The target is a bacterial DUF488 family protein.

Target sequence: MNIQIKRIYTAPSPSDGTRILVDRLWPRGLKKEDAKIDFWAKDVTPSNELRKWYHEDMEHRWDEFQRRYQNELNEHHEQLEQLRGMMEDKKVTLLTAAKNELRNHVIILKQLLEK

Starting nanobody sequence: QVQLQESGGGLVQPGGSLRLSCAASGFTFSSYLMYWVRQAPEKGLEWVSTILADASNTYYKDSVKGRFTVSRDNAKNTLYLQMNSLKPEDAAQYYCATYVYVDGGYERYRGQGTQVTVSS

In silico complex, binder last:
């Protein structure tokens, strides 16, 4: 597996391979033409409900967020298959606006895709 | 208004071939990745193939690799799926799909589908 995670605001690099946005909301202040995204994988992002609930108390809700997000991902088998197929022999970069590099939904998604 | 229309389905024998088409309108087709999904009776949607906006890369589900070829003609706003060596397990309703940026957000669009039946 050759999956990298980058913030969407970091400059695109030719070494990124296929660039996939995995946020539900479009990044603030970023023009579509500047983002250089190949695919917006919206189905595998946390639901608006789950995202809002987590953001109410991120310090105490990380463990339960992981469980709930994994459960949501089980219902999106089609797009998970699409993402795994896109990663087989080619580098992929998952892009997010999330600031916390250690605790964000993309870490959970990467772990699930690598299984 | 975004519209996707699939065509080219039909009945074939095992080992046969079909070419599906997806006519797109209402958006700048050449700016968007396109993909094929399929659904057999009483089954969930299954991803089949993806092609990037400029056709620089194509991707396939393992079970169709080497048998199916996705392509696009950006001048004609048309997506294709060439299906060779068809098997009974390929029988399904086939849909083309994409995400299009409309009114400040990305929305998923899928056509009504075209039926592929494989029987001896």
């Amino acid at each position: 597996m050759n999956i990298q995670i980058k913030r969407i605001y970091t400059a695109p690099s030719p070494s990124d391979g296929t660039r996939i946005l995995v946020d539900r909301l479009w990044p603030r202040g970023l023009k579509k033409e500047d983002a250089k995204i190949d695919f917006w994988a919206k189905d595998v992002t946390p639901s608006n409900e789950l995202r809002k609930w987590y953001h109410e108390d991120m310090e105490h809700r990380w463990d339960e967020f992981q469980r709930r997000y994994q459960n949501e991902l089980n219902e999106h088998h089609e797009q998970l298959e699409q993402l795994r197929g896109m990663m087989e022999d080619k580098k992929v970069t998952l892009l997010t606006a999330a600031k916390n590099e250690l605790r964000n939904h993309v870490i959970i998604l990467k772990q699930l895709l690598e299984k | 208004q975004v519209q996707l229309q699939e065509s080219g389905g039909g009945l074939v024998q095992p080992g046969g071939s079909l070419r599906l088409s997806c006519a797109a309108s209402g958006f700048t087709f050449s700016s968007y990745l396109m993909y094929w999904v399929r659904q057999a009776p009483e089954k969930g949607l299954e991803w089949v193939s993806t092609i990037l906006a400029d056709a620089s890369n194509t991707y396939y589900k393992d079970s169709v690799k080497g048998r199916f070829t996705v392509s696009r003609d950006n001048a004609k706003n048309t997506l294709y799926l060439q299906m060779n060596s068809l098997k009974p397990e390929d029988a399904a309703q086939y849909y083309c799909a994409t995400y299009v940026y409309v009114d400040g957000g990305y929305e998923r669009y899928r056509g009504q589908g075209t039926q592929v039946t494989v029987s001896s």

All structures and effects on binding described here are computed, and none has been measured.

## Candidate 1

Q: The binder's Val102, in CDR3, makes no steady contact with the target. What does threonine in place of Val102 do?

A: It outperforms the starting design in silico and becomes the parent. Thr102 makes no steady contact either, but the binder's Tyr101 now touches target Trp40, and its Tyr106 hydrogen-bonds to that residue's backbone. Some contacts with target Lys32, Lys42 and Met86 are lost. The benefit may come indirectly, through the shape of the loop.

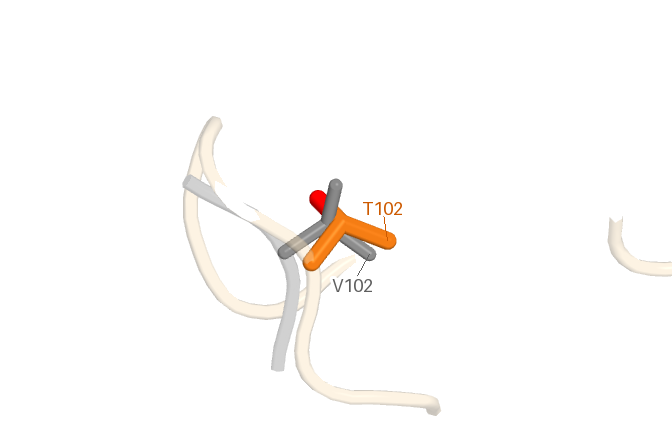
Threonine (orange) in place of Val102 (gray), with no target residue (otherwise blue) close enough to draw. In every panel, a dashed line is a polar contact in that particular model; the text counts only contacts that most of the models share.

## Candidate 2

Q: Leu52, in CDR2, rests against target Asp38. How does methionine in place of Leu52 fare?

A: It is a poorer predicted binder, so leucine stays. Met52 still touches Asp38, but the binder's Tyr59 loses its hydrogen bond to target Thr18. The longer side chain may unsettle its neighbours.

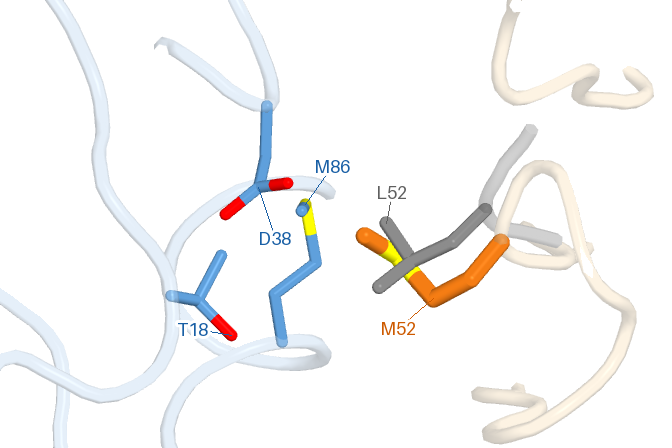
Methionine in place of Leu52, with target Thr18, Asp38 and Met86.

## Candidate 3

Q: Tyr106, in CDR3, lies against target Trp40 and hydrogen-bonds to its backbone. What follows from arginine in place of Tyr106?

A: The substitution is predicted to be deleterious and is dropped. The binder docks differently, with Arg106 forming a salt bridge to target Glu81 beside the like-charged target Arg84. A positive charge may suit the original site poorly, since target Lys42 is nearby.

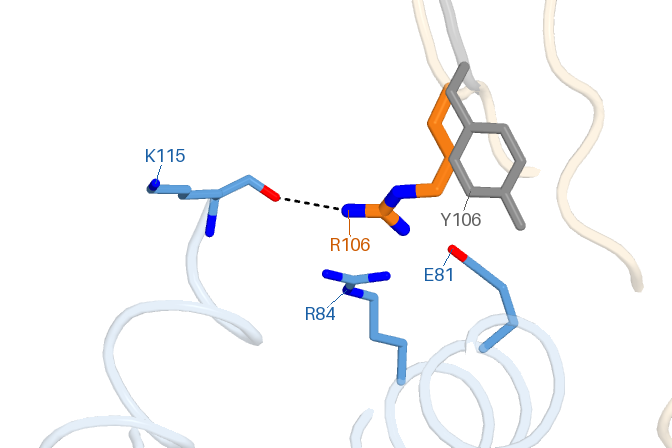
Arginine in place of Tyr106, with the old binder laid onto the new pose near target Glu81, Arg84 and Lys115.

## Candidate 4

Q: Asn57, in CDR2, touches and hydrogen-bonds to target Lys90. What happens with tyrosine in place of Asn57?

A: This candidate underperforms in silico, and the parent stands. Tyr57 meets Lys90 without the hydrogen bond, which suggests that the polar interaction matters more than contact alone.

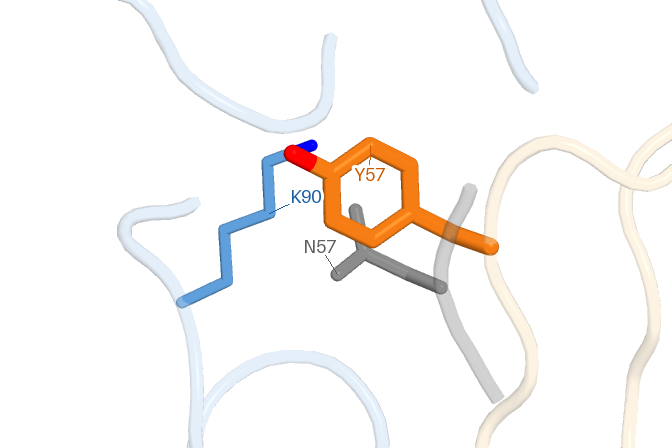
Tyrosine in place of Asn57, with target Lys90.

## Candidate 5

Q: Leu33, in CDR1, sits against target Phe39. What is the effect of asparagine in place of Leu33?

A: The design is predicted to bind more weakly, so Leu33 remains. Asn33 hydrogen-bonds to the backbone of target Asp38, but neither it nor the binder's Tyr99 touches Phe39. The new bond apparently cannot make up for the lost hydrophobic cover on that ring.

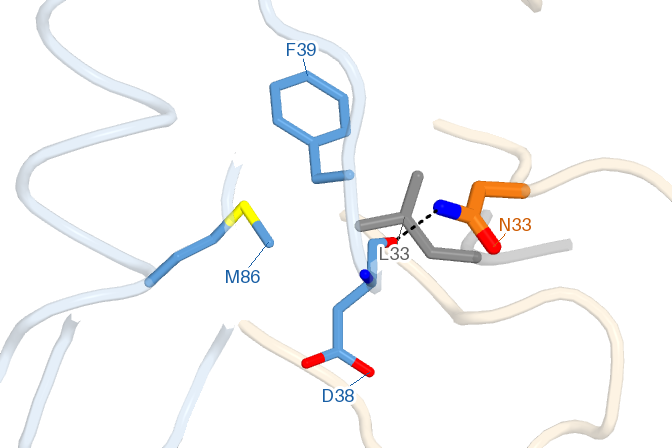
Asparagine in place of Leu33, with target Asp38, Phe39 and Met86.

## Candidate 6

Q: The parent's Leu52 contacts target Asp38. How does tyrosine in place of Leu52 compare?

A: It underperforms in silico and is set aside. The binder adopts another pose, with Tyr52 against target Glu78. The ring may be too bulky to sit comfortably where leucine does.

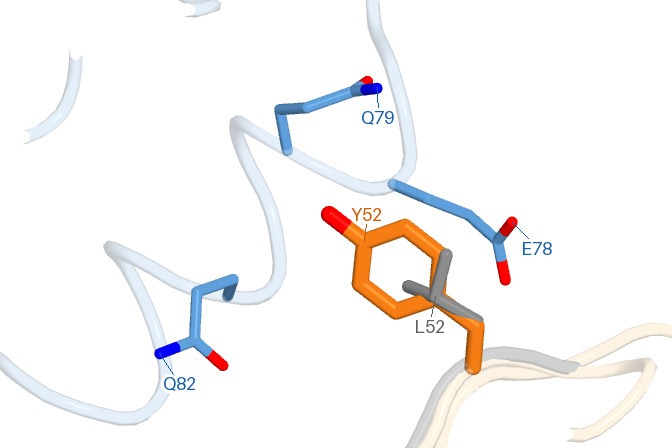
Tyrosine in place of Leu52, with the old binder laid onto the new pose near target Glu78, Gln79 and Gln82.

## Candidate 7

Q: The parent's Tyr106 touches target Trp40 and bonds to its backbone. What about isoleucine in place of Tyr106?

A: The result is a far poorer predicted binder and is discarded. No reliable pose emerges, so contacts cannot explain the loss. Possibly a side chain that branches next to the backbone fits this loop badly.

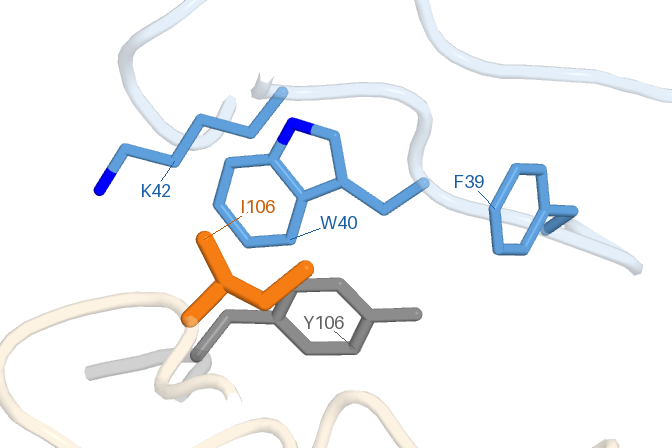
Isoleucine in place of Tyr106, with target Phe39, Trp40 and Lys42.

## Candidate 8

Q: What comes of phenylalanine in place of Leu52, the binder residue lying against target Asp38?

A: It is predicted to bind much more weakly, and leucine is retained. Phe52 reaches target Met86 as well as Asp38, but the binder's Tyr59 loses its bond to target Thr18, and its Asn57 fits less closely against target Lys90. The rigid ring probably crowds the rest of CDR2.

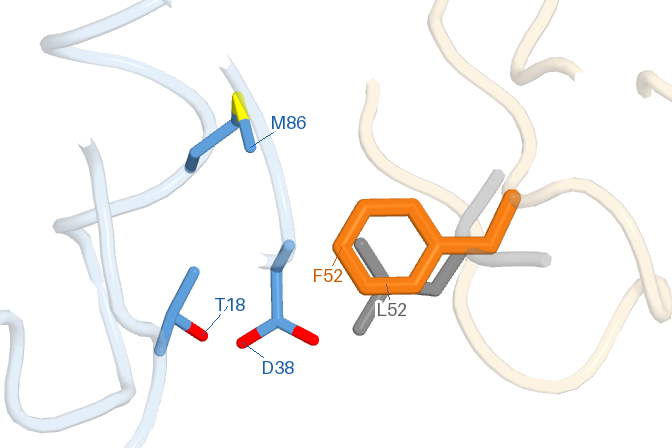
Phenylalanine in place of Leu52, with target Thr18, Asp38 and Met86.

## Candidate 9

Q: Thr50, in CDR2, hydrogen-bonds to target Gln82. What does asparagine in place of Thr50 change?

A: The substitution is predicted to be neutral and is not adopted. Asn50 keeps the bond and nestles against target Gln82 and Met86. Either small polar side chain seems able to partner the glutamine.

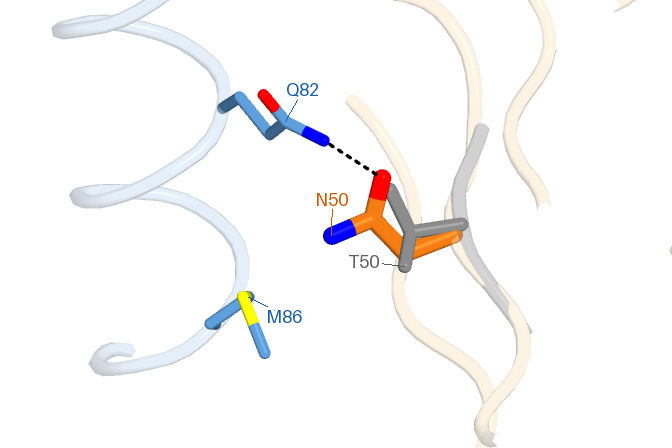
Asparagine in place of Thr50, with target Gln82 and Met86.

## Candidate 10

Q: Tyr59, in CDR2, covers target Gly85 and Met86 and hydrogen-bonds to target Thr18. How does arginine in place of Tyr59 fare?

A: It underperforms by a wide margin in silico, so tyrosine stays. Arg59 still touches Gly85 and Met86, but lacks the Thr18 bond and brings a positive charge against target Lys90. Both changes probably contribute.

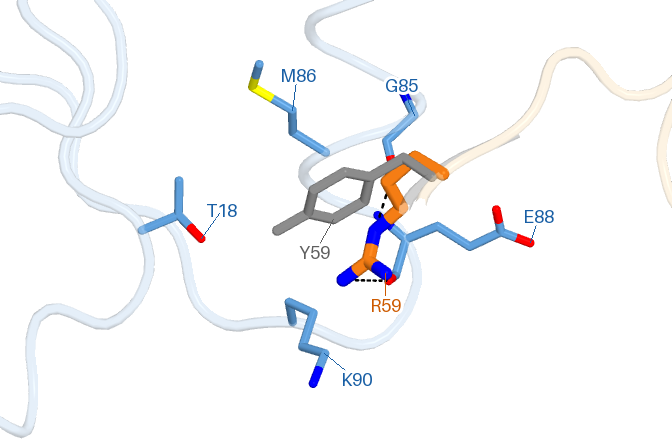
Arginine in place of Tyr59, with target Thr18, Gly85, Met86, Glu88 and Lys90.

## Candidate 11

Q: What results from methionine in place of Tyr106, the binder residue that leans on target Trp40 and bonds to its backbone?

A: It roughly matches the parent in silico and is not carried forward. Met106 touches Trp40 without the backbone bond. Elsewhere, the binder's Tyr35 gains contact with target Gln82, while its Asn57 loses the bond to target Lys90. A flexible, uncharged chain appears able to stand in for the ring.

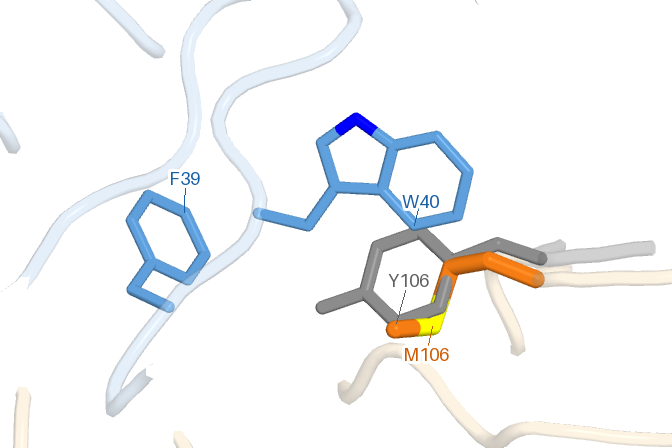
Methionine in place of Tyr106, with target Phe39 and Trp40.

## Candidate 12

Q: The parent's Thr50 shares a hydrogen bond with target Gln82. What happens with leucine in place of Thr50?

A: This is predicted to be strongly deleterious, and threonine remains. Leu50 touches target Gln82 and Met86, but its side chain cannot hydrogen-bond. The binder's Tyr106 also loses its bond to target Trp40, and its Glu46 comes near the like-charged target Glu81. Nonpolar bulk here may shift the wider interface.

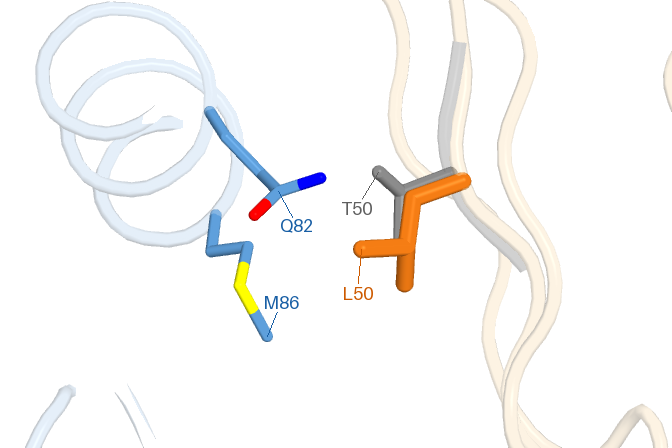
Leucine in place of Thr50, with target Gln82 and Met86.

## Candidate 13

Q: The parent's Tyr106 meets target Trp40 through close contact and a bond to its backbone. What does glutamine in place of Tyr106 do?

A: It is predicted to bind far more tightly and becomes the parent, with Thr102 retained. Gln106 preserves both interactions and also touches target Lys42. The binder's Tyr32 regains contact with target Lys32, while its Tyr101 adds a backbone hydrogen bond to that lysine and reaches target Ile37. A slim, uncharged amide may keep the Trp40 bond while letting the loops settle closer.

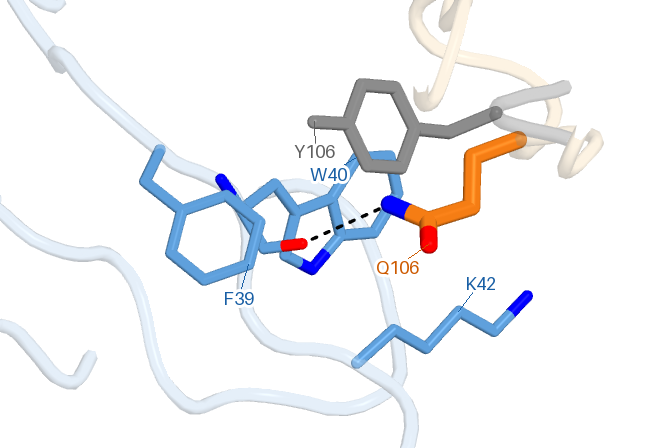
Glutamine in place of Tyr106, with target Phe39, Trp40 and Lys42.

## Candidate 14

Q: In the new parent, Leu52 still rests on target Asp38. How does tyrosine in place of Leu52 fare in this setting?

A: It is a much poorer predicted binder and is dropped. Tyr52 touches target Met86 and hydrogen-bonds to target Thr18, while the binder's Tyr59 loses its own bond there. The binder's Tyr32 loses contact with target Lys32, and its Tyr35 no longer bonds to target Glu78. Again, a ring here seems to displace useful interactions.

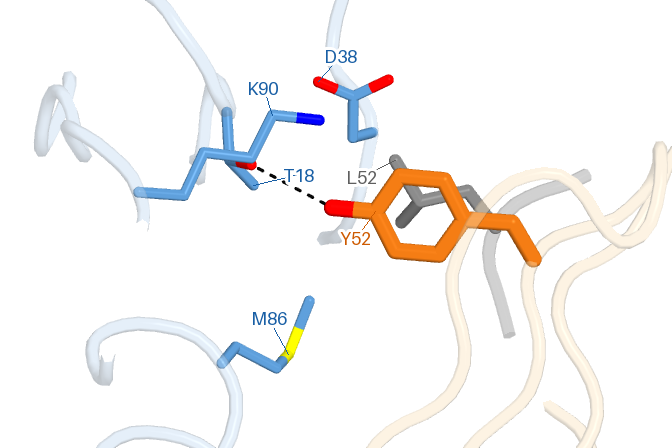
Tyrosine in place of Leu52, with target Thr18, Asp38, Met86 and Lys90.

## Candidate 15

Q: The parent's Leu33 contacts target Phe39. What follows from methionine in place of Leu33?

A: Predicted binding is about the same, so the parent stands. Met33 keeps the Phe39 contact, although the binder's Tyr35 loses its bond to target Glu78. Hydrophobic character seems to matter more here than exact shape.

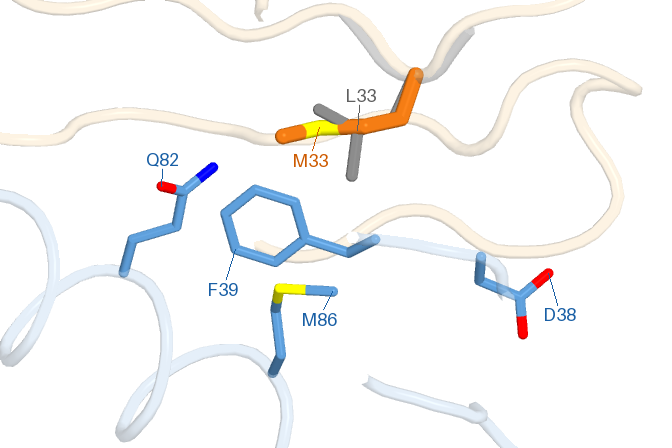
Methionine in place of Leu33, with target Asp38, Phe39, Gln82 and Met86.

## Candidate 16

Q: Tyr101, in CDR3, lies among target Trp26, Lys32, Ile37 and Trp40, with a backbone hydrogen bond to Lys32. What is the effect of tryptophan in place of Tyr101?

A: It is predicted to be neutral, and tyrosine is kept. Trp101 retains those interactions and extends to target Asp38 and Phe39. Tyrosine may already supply most of what an aromatic ring can offer here.

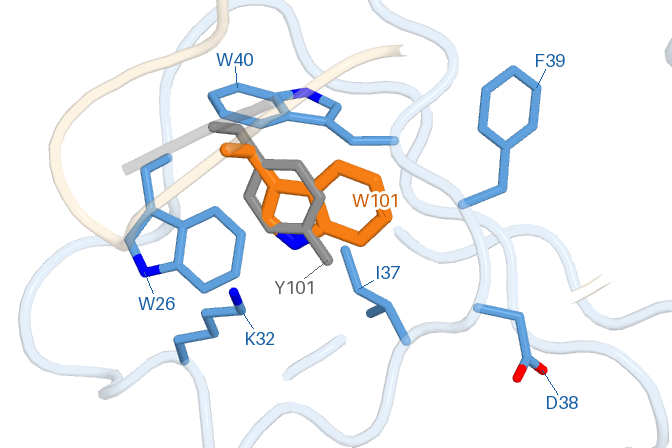
Tryptophan in place of Tyr101, with target Trp26, Lys32, Ile37, Asp38, Phe39 and Trp40.

## Candidate 17

Q: The parent's Thr102 only grazes target Trp40. How does serine in place of Thr102 compare?

A: The two perform about equally in silico, and threonine stays. Ser102 brushes target Trp26 and Trp40, while the binder's Tyr99 sits less closely against target Asp43. Threonine's methyl group appears dispensable.

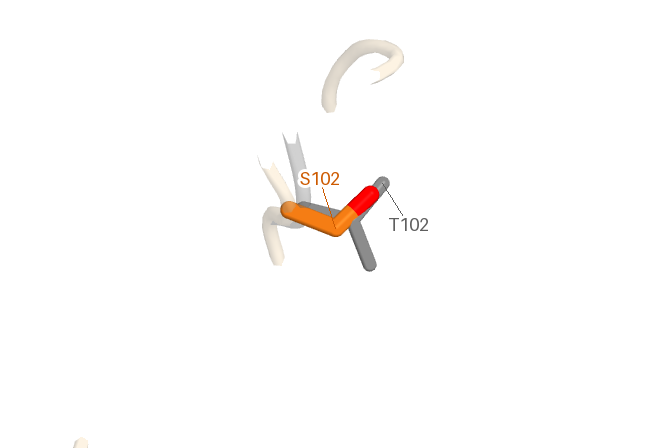
Serine in place of Thr102, with no target residue close enough to draw.

## The best design

Candidate 13 is the best overall and a far better predicted binder than the start. It carries threonine in place of Val102 and glutamine in place of Tyr106, and its interface is modelled with confidence.

Final sequence: QVQLQESGGGLVQPGGSLRLSCAASGFTFSSYLMYWVRQAPEKGLEWVSTILADASNTYYKDSVKGRFTVSRDNAKNTLYLQMNSLKPEDAAQYYCATYVYTDGGQERYRGQGTQVTVSS

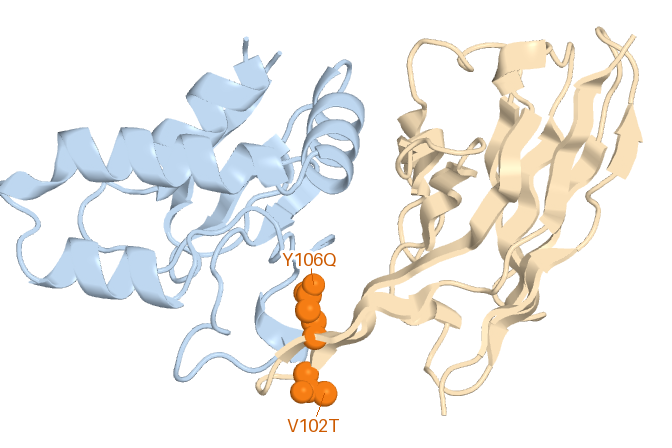
The final complex, with the target pale blue, the binder pale orange, and the substituted Thr102 and Gln106 side chains as orange spheres.

## What this target wants

The predictions favor a CDR3 that fits around target Trp40. Binder position 106 does best with glutamine, which is flexible, uncharged and able to bond to the target backbone. Position 101 accepts tyrosine or tryptophan, and position 102 suits a small hydroxyl side chain despite hardly touching the target.

In the binder's other loops, they favor hydrophobic leucine or methionine at 33 against target Phe39, a small polar residue at 50 for target Gln82, and leucine at 52 beside target Asp38. The binder's Asn57 and Tyr59 supply hydrogen bonds to target Lys90 and Thr18, respectively. The modelled interface also includes the binder's Tyr35 and Trp47 along a target helix, its Tyr99 and Arg108 at target Asp43, and its Lys65 at target Glu88 and Asp89, though no candidate varies these.

On the binder, the predictions argue against larger side chains at 52, especially rings, and against asparagine at 33, leucine at 50, tyrosine at 57, arginine at 59, and arginine or isoleucine at 106. They tend to favor added contact only when the existing hydrogen bonds survive.